Target, a CheY-like chemotaxis protein from Roseibium hamelinense: MTGAKLSMTPQKVLTVVLIDEDDDDVFLMKRALARLDSTAQVTIEVVSIHSGLSALSDLKTLLARGIRPYCVCVDTDVEAADSINLLSAIKCQGETRDLPLVVLTSGQEREHQVARALGADHVFTKPAGVRELEKLFQTILAGGTKLGT

Starting design, a 94-residue minibinder: SESAEEFVARLPAFRKLLERMAEVGERLRRGERVPVEDAEEVLEAARDVVELFREEMRRRAAEMTRDDRLFLEILGEVLLKVAKSLVEEARERQ

The site was mostly helical. Target I84, V114, A117 and L118 offered nonpolar surface, along with the small side chains of A81, S88, A89 and C92. Polar and charged groups came from target E79, N85, E109, R110, Q113 and R116, and the site extended to target L53, L56 and K60.

The starting binder met this surface chiefly through helices 2 and 4, with E5 contributing from helix 1. Each mutant was made from the baseline, the best design at that point, and compared with it. All structures and outcomes were computed predictions, with no affinity measurements behind them.

## Mutant 1: E5Q

E5Q, in helix 1, was predicted to impair binding severely. In the baseline, E5 lay against target Q113 and R116 and formed a salt bridge with the arginine. With Q5, the binder could not be placed reliably on the target. Glutamine has nearly the shape of glutamate but no charge, which suggested that the pairing with target R116 mattered. E5 was kept.

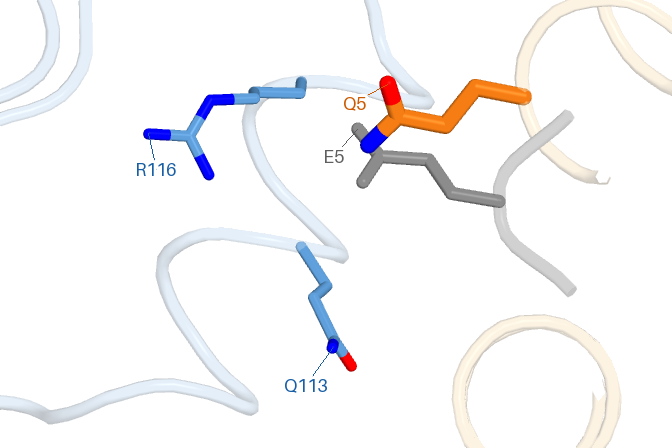
E5Q beside target Q113 and R116, with the old side chain in gray, the new one in orange and target residues in blue. These views use one predicted model apiece and draw its polar contacts as dashes; the text follows the consensus of the predictions, so the two can differ.

## Mutant 2: F14I

With F14I in helix 2, the design ranked far lower. The F14 ring had rested on target A117, and the mutant had no dependable binding pose. Isoleucine is also hydrophobic, but it is shorter and branches near the backbone, so it may have been unable to cover the small alanine as the ring did. The edit was dropped.

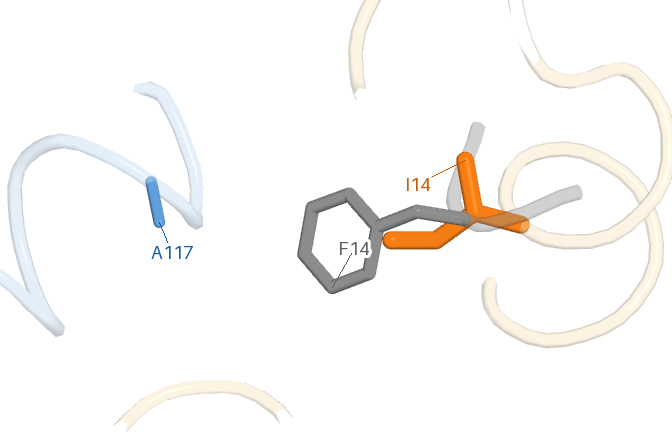
F14I shown with target A117.

## Mutant 3: M21I

M21I, in helix 2, was expected to enhance affinity. M21 had only grazed target N85, while I21 brushed both N85 and S88 of the target. So small a difference in contacts did not explain the gain, although a less flexible side chain might have settled more readily at the interface. This mutant became the baseline.

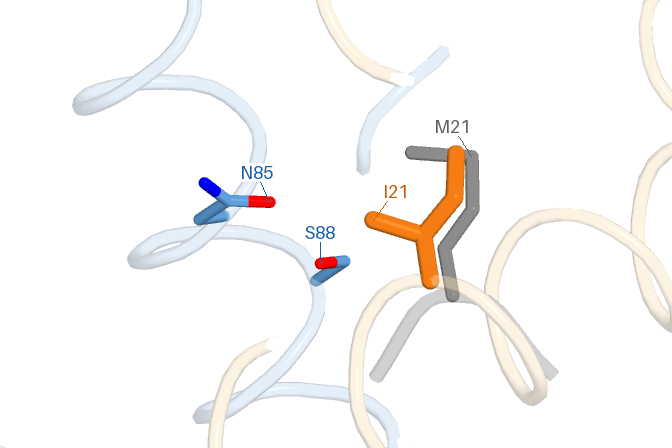
M21I next to target N85 and S88.

## Mutant 4: L18Q, E26A, D67G, F71M

L18Q and E26A in helix 2 were combined with D67G and F71M in helix 4, and the modelled interface deteriorated sharply. L18 had packed against target L118, whereas Q18 hydrogen-bonded to that residue's backbone and leaned on target S88. A26 lost the contact of E26 with target L56, and G67 lost the faint touch of D67 on target R110. M71 still reached target Q113 and A117 but, unlike F71, missed V114.

Elsewhere, binder E5 stopped packing against target Q113, and binder A22 left target C92. Thinner nonpolar packing and a helix-weakening glycine were both plausible causes, but no single edit could be blamed. None was kept.

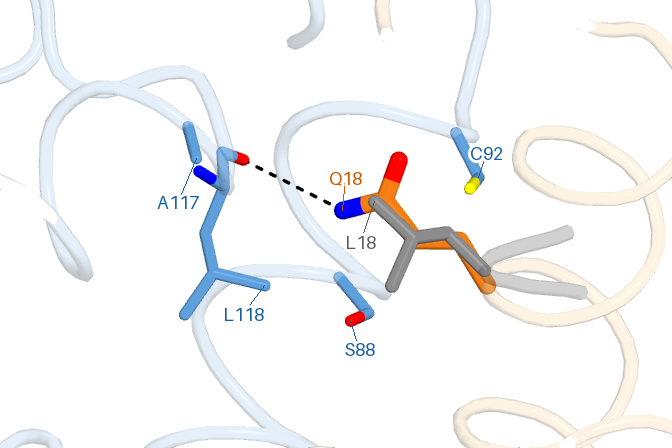
L18Q among target S88, C92, A117 and L118.

## Mutant 5: F71N

The helix 4 edit F71N was predicted to be very harmful. F71 had spanned target Q113, V114 and A117. N71 retained only the alanine contact, and the binder adopted a different pose. A small polar amide probably could not replace the broad ring that helped seat the binder on this target helix. The baseline stood.

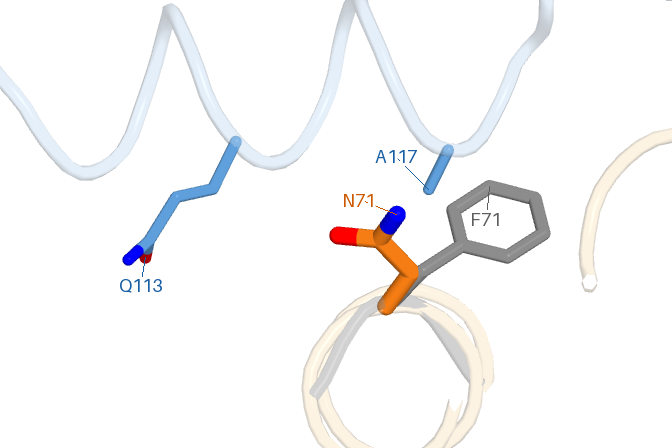
F71N with target Q113 and A117, the old binder overlaid on the new pose.

## Mutant 6: L70Q

L70Q, in helix 4, was predicted to be harmless, with no clear benefit. L70 had lain against target R110, while Q70 made no lasting contact with the target. The leucine's packing on this long, flexible side chain therefore seemed to contribute little. The edit was not carried forward.

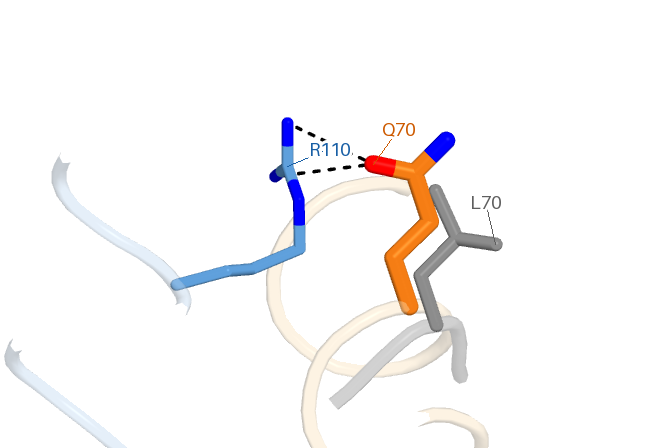
L70Q beside target R110.

## Mutant 7: V82Q

The design with V82Q in helix 4 ranked about level with the baseline. Like valine, glutamine sat against target A81 and I84, and binder I21 gained a contact with target I84. The methylene groups of glutamine may have stood in for the valine, allowing a polar residue here without any evident advantage. The baseline was unchanged.

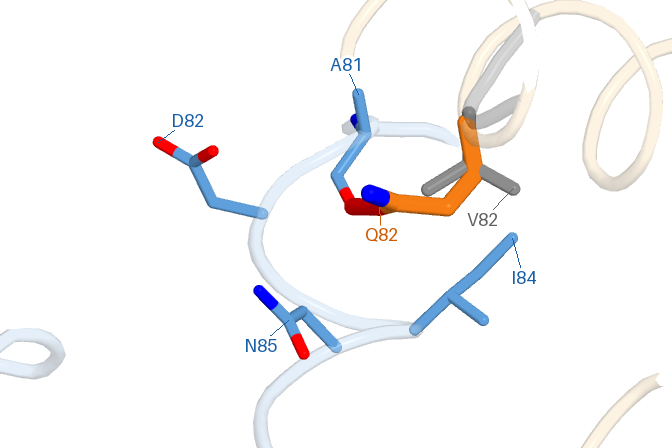
V82Q among target A81, D82, I84 and N85.

## Mutant 8: E26R

E26R, a charge reversal in helix 2, was expected to reduce affinity greatly. E26 had packed against target L56, but the mutant gave no trustworthy pose from which to read new contacts. Arginine might have been repelled by target K60, a helical turn from L56, or might have been too bulky for the space. E26 stayed.

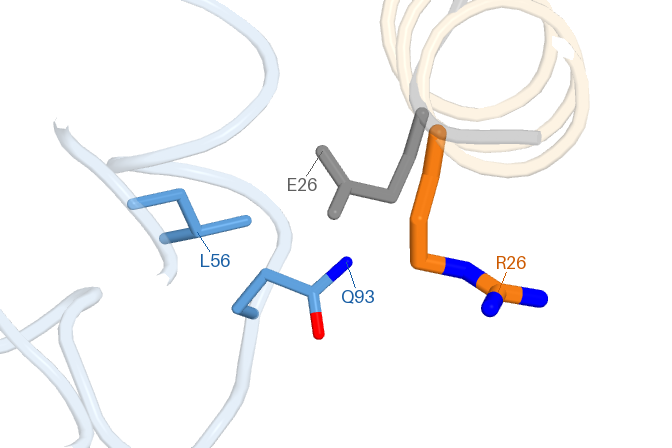
E26R with target L56 and Q93, the mutant overlaid on the earlier design's pose.

## Mutant 9: F14H, R29M, D67Q, V78G

This mutant carried F14H and R29M in helix 2 and D67Q and V78G in helix 4, and it ranked far lower. In the baseline, binder F14 covered target A117, R29 met target L53, D67 grazed target R110, and V78 lay against target E79 and I84. The mutant's placement was too uncertain to assign contacts.

Histidine made position 14 smaller and more polar, while glycine removed a packing side chain and could have loosened helix 4. The earlier F14I result made F14H a suspect, but the edits were not separated. All were discarded.

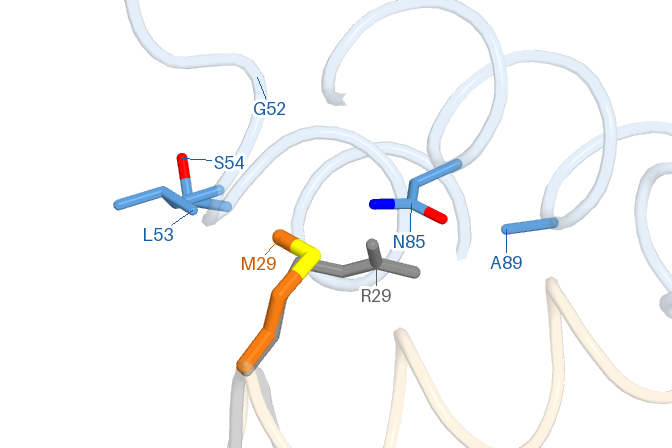
R29M with target G52, L53, S54, N85 and A89, the mutant overlaid on the earlier design's pose.

## Mutant 10: V82A

The modelled interface improved with V82A in helix 4. Alanine gave up target A81 but stayed against target I84. Other contacts rearranged: binder E5 gained a hydrogen bond to target Q113, E26 a salt bridge to target K60, and I74 a contact with target E79. Binder E19 left target C92, and A22 left target A89.

Since glutamine had also been tolerated, the shape of valine was apparently unnecessary here. Alanine favors helices, and its small size may have let the binder settle more comfortably. V82A joined M21I in the baseline.

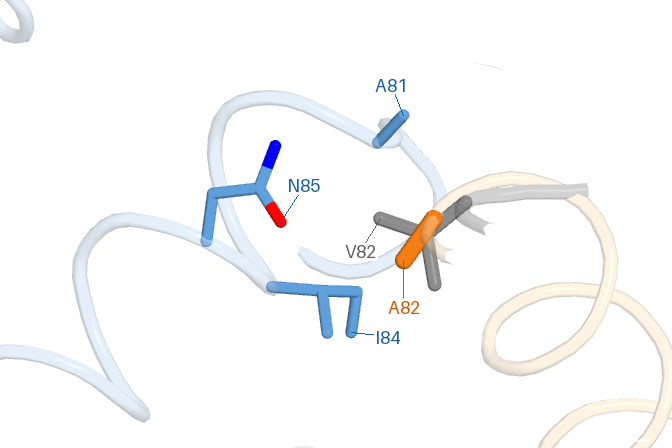
V82A next to target A81, I84 and N85.

## Mutant 11: F71Y

F71Y, which added a hydroxyl to the ring in helix 4, was predicted to impair binding. Y71 held on to target Q113 and V114 but lost A117. The hydrogen bond from binder E5 to target Q113 and the salt bridge from binder E26 to target K60 also disappeared. The penalty was milder than with asparagine, consistent with a ring being useful and a polar group fitting poorly on this patch. F71 was retained.

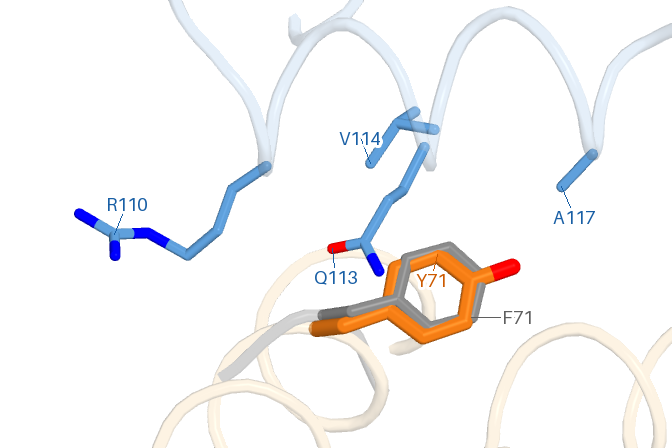
F71Y among target R110, Q113, V114 and A117.

## Mutant 12: L75K

With L75K in helix 4, predicted affinity fell steeply. L75 had sat in light contact with target V114, A117 and L118. K75 packed against target A117 and hydrogen-bonded to its backbone, and the pose shifted. Binder L18 now met target C92, I74 met target Q113, and E77 formed a salt bridge with target R110. Binder E5 moved away from the like charge of target E109 but lost its hold on target Q113.

The new contacts did not compensate, probably because placing a charge on this nonpolar surface was costly. The edit was rejected.

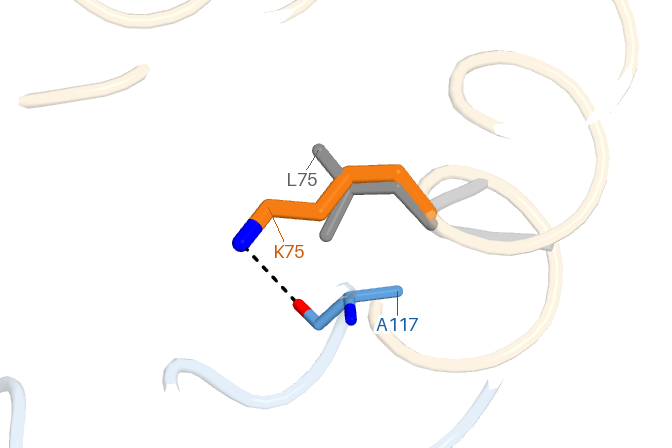
L75K with target A117, the old binder overlaid on the new pose.

## Mutant 13: F14Y

F14Y, in helix 2, ranked lower than the baseline. Tyrosine preserved the packing on target A117 and added a hydrogen bond to its backbone, so the contacts alone did not account for the decline. Stripping water from the hydroxyl may have cost more than the bond returned. The loss was smaller than with isoleucine, suggesting that the ring itself had value. F14 remained.

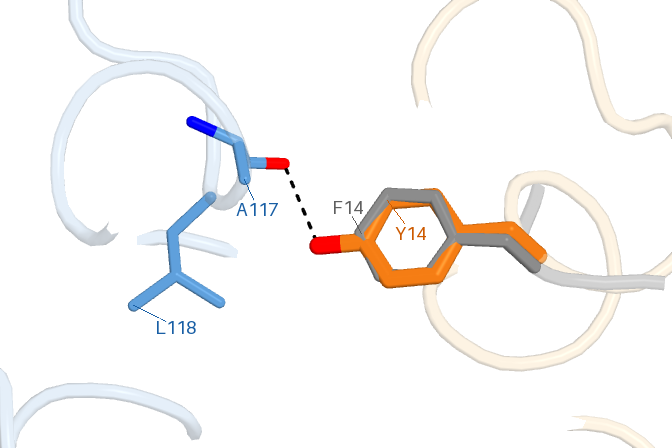
F14Y beside target A117 and L118.

## Mutant 14: E23S, D67Q, L70D, I74A

E23S in helix 2, together with D67Q, L70D and I74A in helix 4, was predicted to improve binding. Position 23 had no stable target contact before or after. D67 had only skimmed target Q113, whereas the longer, neutral Q67 packed against target E109 and Q113. D70 kept just a trace of the leucine's contact with target R110. A74 still met target R110 but no longer reached target E79. Binder E19 regained target C92, while L18 lost target L118 and E26 lost its salt bridge to target K60.

Moving a negative charge away from target E109 while keeping one near target R110 may have helped, though no edit could be credited alone. All four entered the baseline.

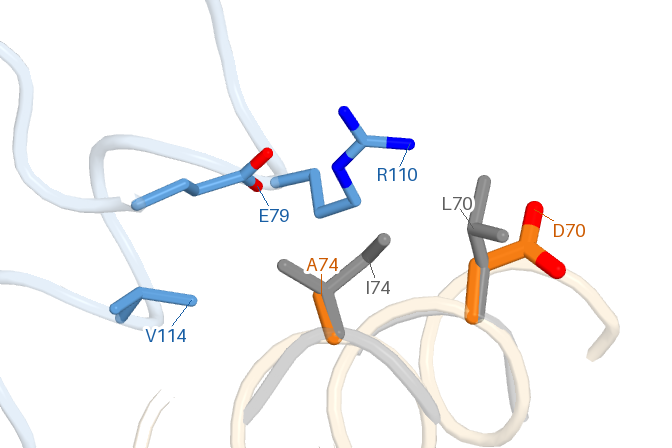
I74A and L70D with target E79, R110 and V114.

## Mutant 15: S3T, E19A, R66D, V78L

The combination of S3T in the N-terminal loop, E19A in helix 2, and R66D and V78L in helix 4 left predicted binding essentially unchanged. Positions 3 and 66 made no persistent target contact in either form. A19 only brushed target C92, against which E19 had packed. Binder L78 kept the valine's contacts with target E79 and I84 and added target A80, and binder D70 formed a salt bridge with target R110. Gains and losses may have cancelled, or each may have been minor. The edits were not adopted.

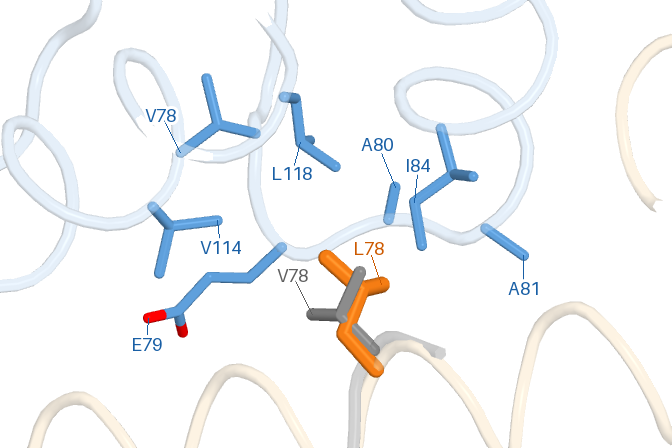
Binder V78L among target V78, E79, A80, A81, I84, V114 and L118.

## Final design

The best design was mutant 14, which carried M21I, E23S, D67Q, L70D, I74A and V82A. It ranked far higher than the start, and its interface was predicted with confidence.

Final sequence: SESAEEFVARLPAFRKLLERIASVGERLRRGERVPVEDAEEVLEAARDVVELFREEMRRRAAEMTRQDRDFLEALGEVLLKAAKSLVEEARERQ

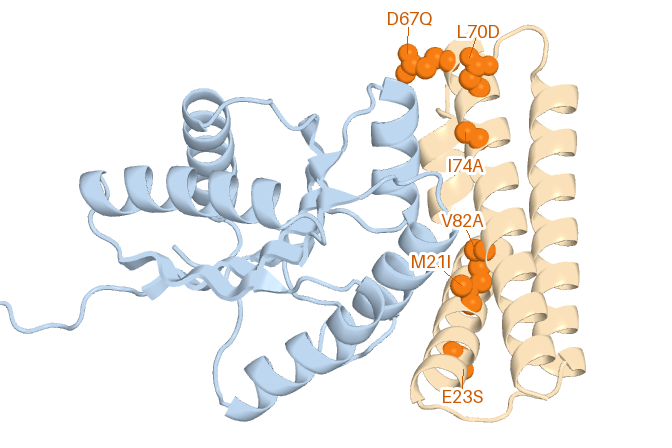
The final complex, with the target in pale blue, the binder in pale orange and side chains that differ from the start as orange spheres.

## What the target wants from a binder

The predictions favored nonpolar cover for the target patch around V114 and A117, supplied by binder F14, F71 and L75. Phenylalanine outranked every alternative tried at 14 and 71, even tyrosine. They also favored glutamate at binder position 5, paired with target R116, and glutamate over arginine at 26, although the salt bridge from there to target K60 was dispensable.

Around target I84, the preferred binder residues were aliphatic: isoleucine at 21, valine or possibly leucine at 78, and a small alanine at 82. Binder A22 lay against target S88 and C92 but was never varied. The region facing target E109 and R110 was more permissive, accepting binder Q67, D70 and A74 as part of a combined change.

The changes to avoid, by these predictions, were shrinking either phenylalanine or making it more polar, neutralizing E5, and placing a positive charge at binder position 26 or 75. New hydrogen bonds to the backbone of target A117 or L118 appeared only in lower-ranked mutants, so the models favored hydrophobic packing on that patch over added polar contacts.